# Minibinder substitutions against an activator of Hsp90 ATPase homologue

The target is Activator of Hsp90 ATPase homologue 1/2-like C-terminal domain-containing protein.

Target sequence: MYVVLDRIFRAPIEEVWSYFSRSPRLAQWIGEYTGTPSTGAVRFRMNQEGENAEWENVAILLCDAPHRLHVDVGRSLCALVMYVHLTEASGNTTVTFGQRMQSLSEEEANMGVGWDFYLDRLVAAHDDKTPPDWLEHYKTLCRELDHDLRAERLSAQQRR

Starting minibinder: LEEKLYSVVVEHEGKEYAYSSDRARDLFALRNDWKRFKKDHPEEGKGMTIFDFVLMLALEQAAQ

All structures and binding changes here are computed predictions rather than measurements.

## Round 1: S7I and A29V

Problem: How does the S7I/A29V binder compare with its parent sequence, the starting design?

Solution: Predicted affinity falls far short. In the parent, strand residue S7 hydrogen-bonds backbone to backbone with target V4, and helix residue A29 grazes target L145. The variant cannot be placed reliably, leaving the cause unclear.

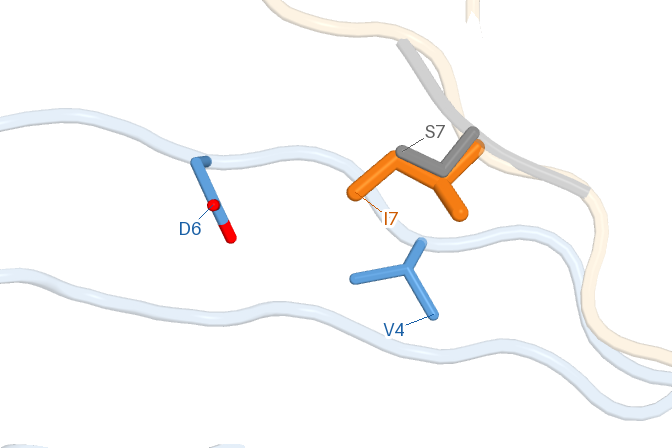
S7I beside target V4 and D6, with the old side chain gray, the new one orange and target residues blue. Throughout, dashed lines are the polar contacts of just the one model drawn; the text follows the consensus of the predictions, so the two can differ.

## Round 2: S7W and D33W

Problem: Do S7W and D33W give the target a stronger partner?

Solution: No, a far weaker one is predicted. W7 keeps the backbone bond and packs against target V4, while helix position 33 still makes no lasting contact. Packing elsewhere on target D6, S105 and D116 disappears, suggesting that the added bulk disturbs the fit.

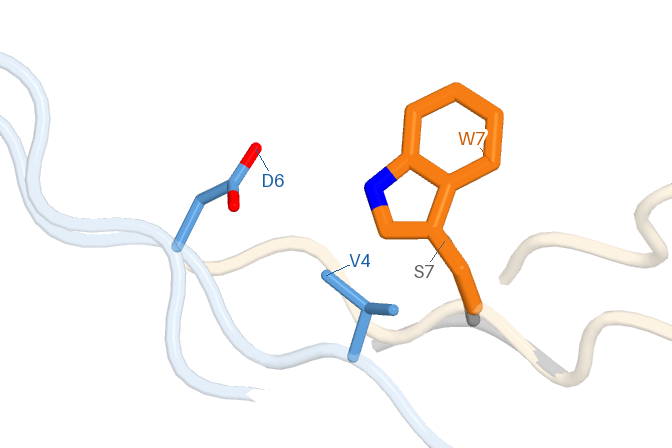
S7W beside target V4 and D6.

## Round 3: R25L and R36E

Problem: Is binding worse or better with R25L and R36E?

Solution: Worse, as modelled. In the binder's first helix, L25 still rests on target E144 and L145 but loses arginine's salt bridge to target D148. Position 36 has no steady contact either way. This pair alone cannot show whether the lost bridge matters.

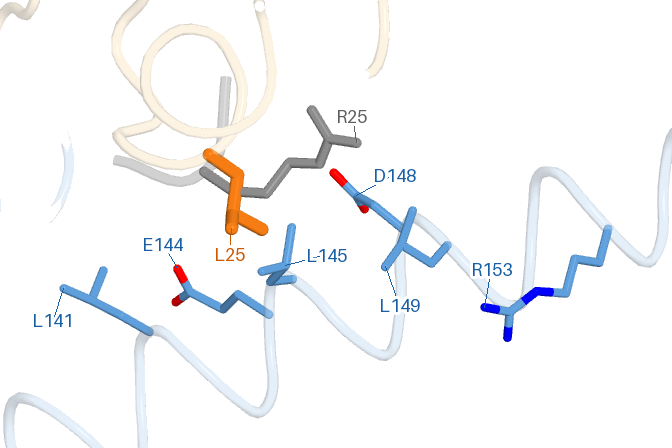
R25L near target E144, L145 and D148.

## Round 4: K4E and V8M

Problem: Which describes K4E/V8M: a stronger binder or a weaker one?

Solution: A far weaker one, by prediction. On the parent's strand, K4 forms a salt bridge with target D120, and V8 touches target M1. Glutamate might repel that aspartate, but the variant has no trustworthy pose to confirm it.

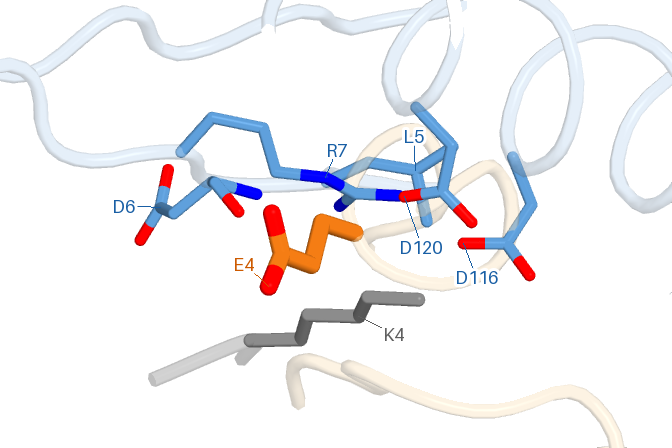
K4E laid onto the parent's pose, near target R7, D116 and D120.

## Round 5: L27F and F28W

Problem: How does L27F/F28W compare with the parent sequence?

Solution: Its predicted affinity falls short. In the first helix, F27 keeps target V3 and adds L104 and G112. W28 trades target G112 and D116 for Y138, L141 and C142. The larger rings reach more residues but may fit less comfortably.

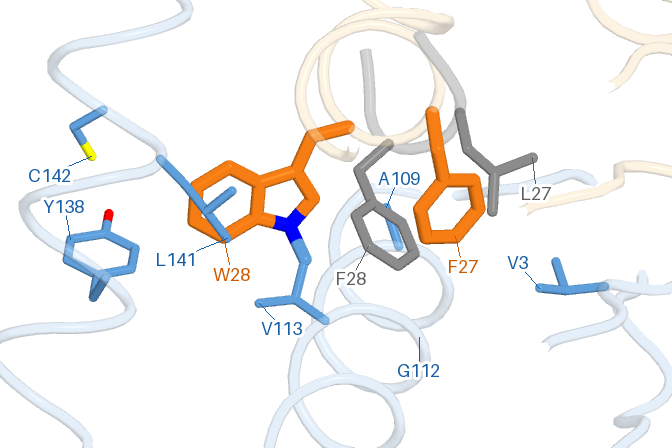
F28W and L27F among target V3, G112, Y138 and L141.

## Round 6: Y6M and L27F

Problem: Do Y6M and L27F make a stronger partner?

Solution: No, the model favors the parent. M6 preserves the strand's packing against target L5 and D116 but lacks tyrosine's hydroxyl and its hydrogen bond to D116. F27 again broadens its contacts. The missing bond or crowding at position 27 could be responsible.

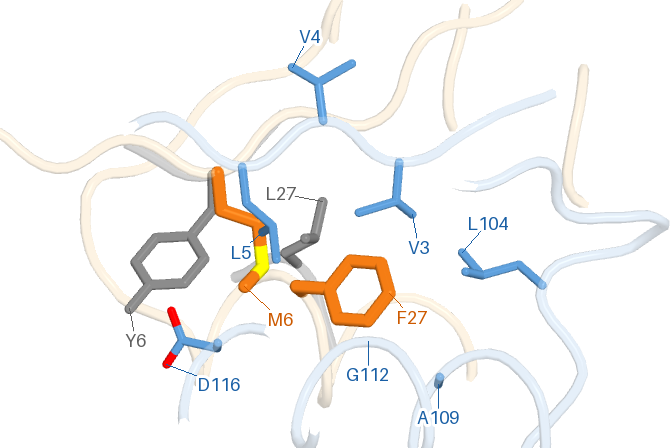
L27F and Y6M near target V3, L5, L104 and D116.

## Round 7: R25A and R36E

Problem: Is binding worse or better with R25A and R36E?

Solution: Better in the prediction, and both enter the parent sequence. A25 keeps target E144 and L145 without the D148 bridge, while binder D26 gains a bridge to target R153. E36 makes no stable contact. Only position 25 differs from round 3, so alanine outperforms leucine, perhaps by letting the helix settle closer.

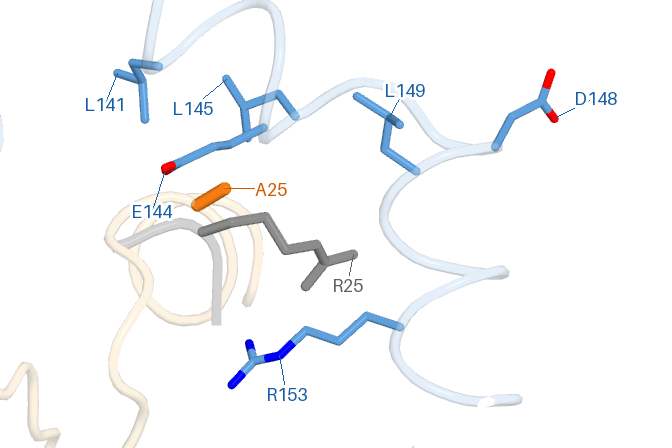
R25A near target E144, L145, D148 and R153.

## Round 8: A24L and F51E

Problem: Is A24L/F51E a stronger binder or a weaker one?

Solution: A stronger one, as computed, and both substitutions carry forward. Where A24 only brushes the target, L24 packs against target V113 and D116, plausibly filling spare room. In the second helix, E51 replaces a glancing contact with packing and a hydrogen bond to the backbone of target M1. Either gain could outweigh the loss of binder D26's bridge.

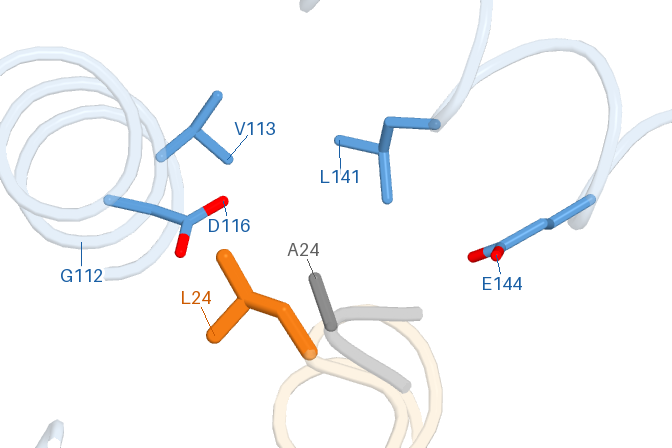
A24L near target V113, D116 and L141.

## Round 9: K4D and L24H

Problem: How does K4D/L24H compare with the parent sequence?

Solution: It falls short in predicted affinity. D4 replaces the salt bridge to target D120 with a like charge, and H24 loses leucine's hold on target V113 and D116. The binder shifts, breaking hydrogen bonds to target D6 and D116. Both substitutions may contribute.

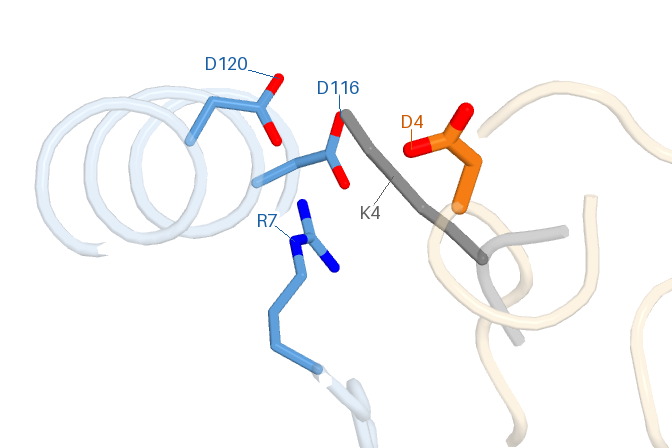
K4D near target R7, D116 and D120.

## Round 10: V8N and I50Y

Problem: Does the target get a stronger partner from V8N and I50Y?

Solution: No, a weaker one is expected. Strand residue V8 and second-helix residue I50 both touch target L104, whereas their replacements pack only against target M1. Binder L30 also loses that leucine, suggesting that a hydrophobic cluster comes apart.

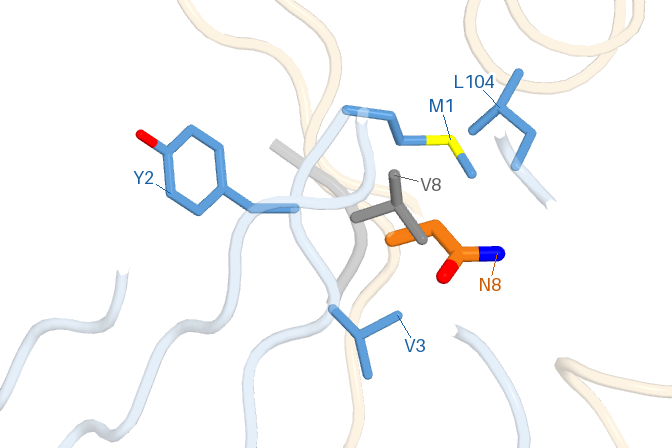
V8N near target M1 and L104.

## Round 11: R31V and E51G

Problem: Is binding worse or better with R31V and E51G?

Solution: Worse, the model says. In the first helix, V31 touches target L104 but cannot reproduce arginine's hydrogen bond to the backbone of target S103. G51 lets go of target M1, and glycine may also loosen its helix.

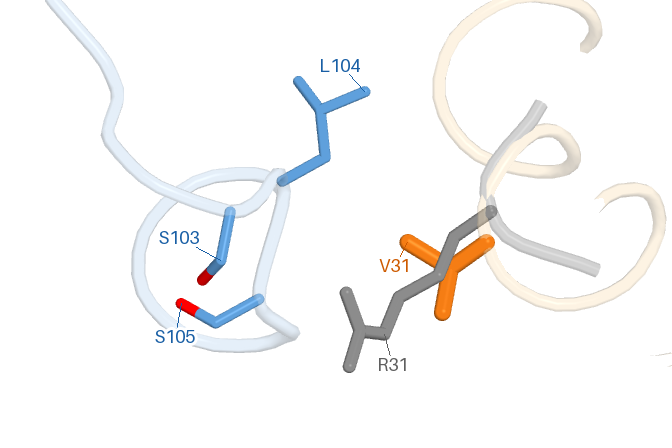
R31V beside target S103, L104 and S105.

## Round 12: L5T and E36K

Problem: Which describes L5T/E36K: stronger or weaker?

Solution: Neither; predicted binding is about equal, and the parent stays. T5 retains the backbone bond to target D6, which needs no particular side chain. K36 brings a like charge near target R159, with no evident net cost.

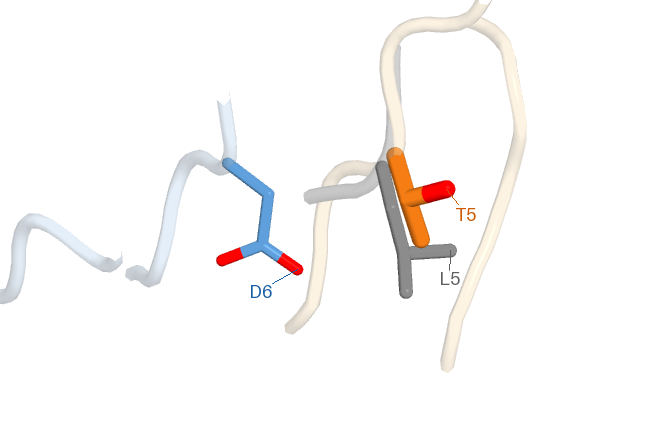
L5T beside target D6.

## Round 13: L24K and F28Y

Problem: How does L24K/F28Y compare with the parent sequence?

Solution: Its computed affinity is lower. K24 adds salt bridges to target D116 and E144, and Y28 hydrogen-bonds to target N110, but binder L5 loses its backbone bond to target D6. Burying polar groups may cost more than the new bonds repay.

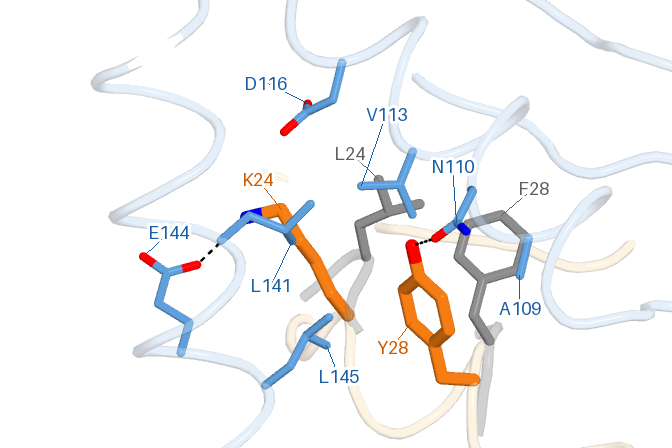
F28Y and L24K near target N110, V113, D116 and E144.

## Round 14: V8W and R23N

Problem: Do V8W and R23N produce a stronger partner?

Solution: No, a much weaker one is predicted. W8 trades target M1 for V3, while loop residue N23 reduces the salt bridge with target D148 to a hydrogen bond. Binder R31 also loses its bond to target S103. Crowding and lost charge pairing are both plausible causes.

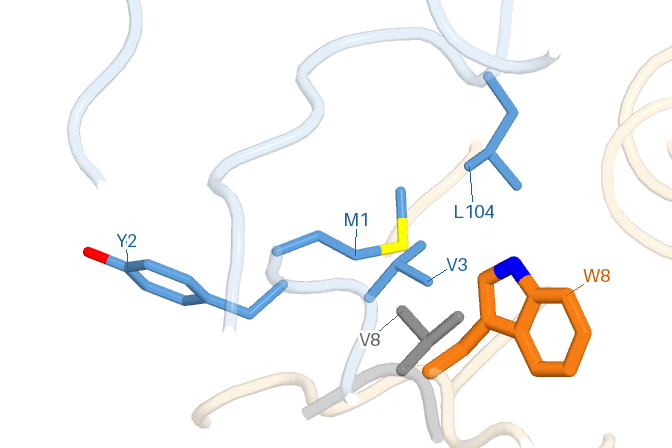
V8W among target M1, V3 and L104.

## Round 15: L5R and V8E

Problem: Is binding worse or better with L5R and V8E?

Solution: Worse, by prediction. R5 keeps its backbone bond and packs against target D6, but E8 loses target L104, and binder E51 loses its bond to target M1. A carboxylate probably suits this nonpolar patch poorly.

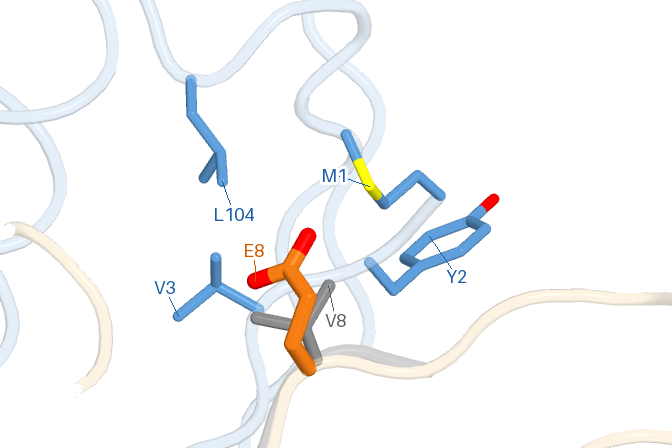
V8E near target M1 and L104.

## Round 16: E2P and L30V

Problem: Is E2P/L30V a stronger binder or a weaker one?

Solution: A stronger one, as modelled, and it becomes the parent sequence. Unlike E2, P2 grazes target I8, and neighboring binder L1 now packs there. V30 keeps leucine's contact with target L104, while binder E51 loses its hydrogen bond. Proline may steady the terminal loop, though neither substitution is tested alone.

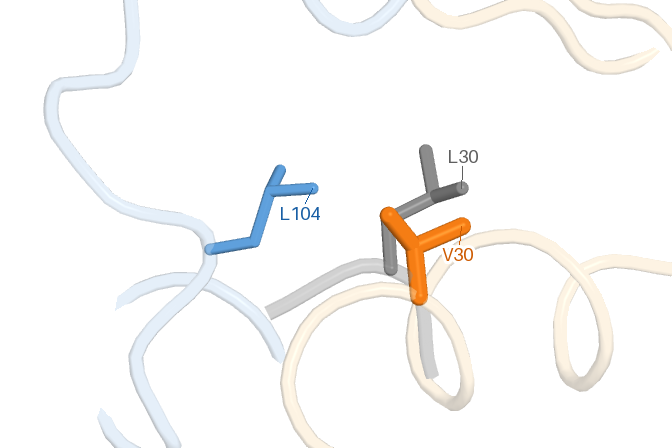
L30V beside target L104.

## Round 17: Y6R and V9F

Problem: How does Y6R/V9F compare with the parent sequence?

Solution: It trails in predicted affinity. R6 exchanges tyrosine's packing and hydrogen bond with target D116 for a salt bridge, but lies near the positive target R7. F9 keeps valine's strand contacts with target Y2 and V4, making position 6 the likelier cause.

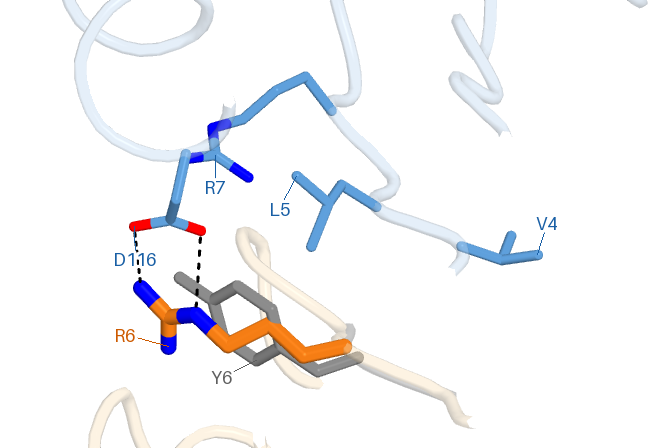
Y6R near target L5, R7 and D116.

## Round 18: L1F and L5W

Problem: Do L1F and L5W give the target a stronger partner?

Solution: No, a roughly equivalent one is predicted, so the parent stays. F1 touches target I8 and W5 engages target D6 just as the leucines do. The extra ring surface apparently adds little.

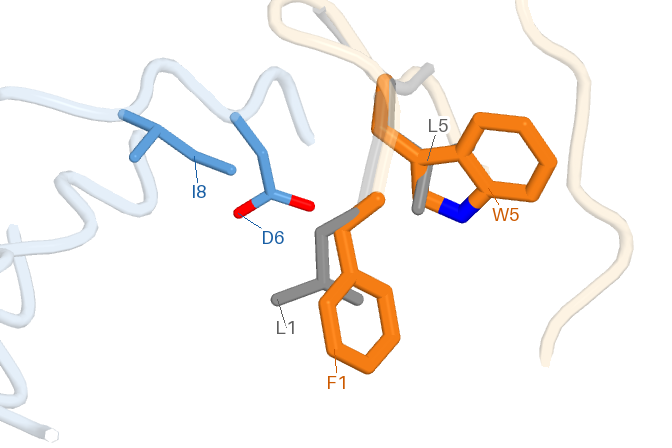
L5W and L1F beside target D6 and I8.

## Round 19: A25F and F28M

Problem: Is binding worse or better with A25F and F28M?

Solution: Neither; computed binding is about unchanged, and neither is kept. F25 retains target L145 but loses E144, while M28 moves from target A109 to V113. Position 25 can therefore accept bulk, at least alongside this flexible neighbor.

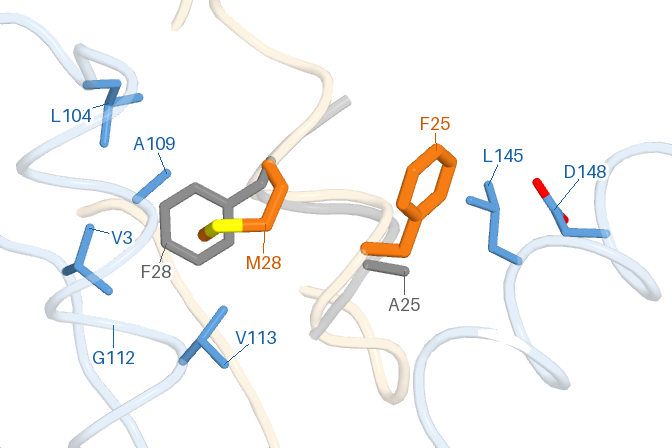
F28M and A25F near target A109, V113 and L145.

## What this target wants from a binder

The best design comes from round 16. It carries E2P, A24L, R25A, L30V, R36E and F51E, and is predicted to bind far better than the start, with a confidently modelled interface.

Final sequence: LPEKLYSVVVEHEGKEYAYSSDRLADLFAVRNDWKEFKKDHPEEGKGMTIEDFVLMLALEQAAQ

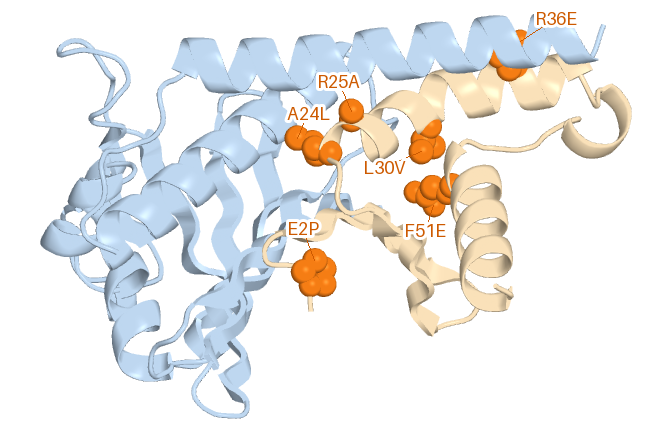
The final complex, with the target pale blue, the binder pale orange and substituted side chains as orange spheres.

The predictions favor a binder strand whose positions 5, 7 and 9 pair through their backbones with target D6, V4 and Y2. Position 5 tolerates varied side chains. The preferred strand has a positive K4 facing target D120, Y6 offering a ring and hydroxyl to target D116, and a compact, nonpolar V8 joining V30 and I50 around target L104.

Along the first helix, the predictions favor hydrophobic L24 against target V113, D116 and L141, and alanine over leucine at 25. Binder R23 and R31 supply polar links to target D148 and S103.

Because substitutions come in pairs, individual blame is uncertain. Still, the predictions disfavor designs with acids at binder position 4, bulk at 7, polar or large residues at 8, polar residues at 24, or phenylalanine at 27. They tend to reward preserving the strand pairing and hydrophobic cluster over simply adding contacts.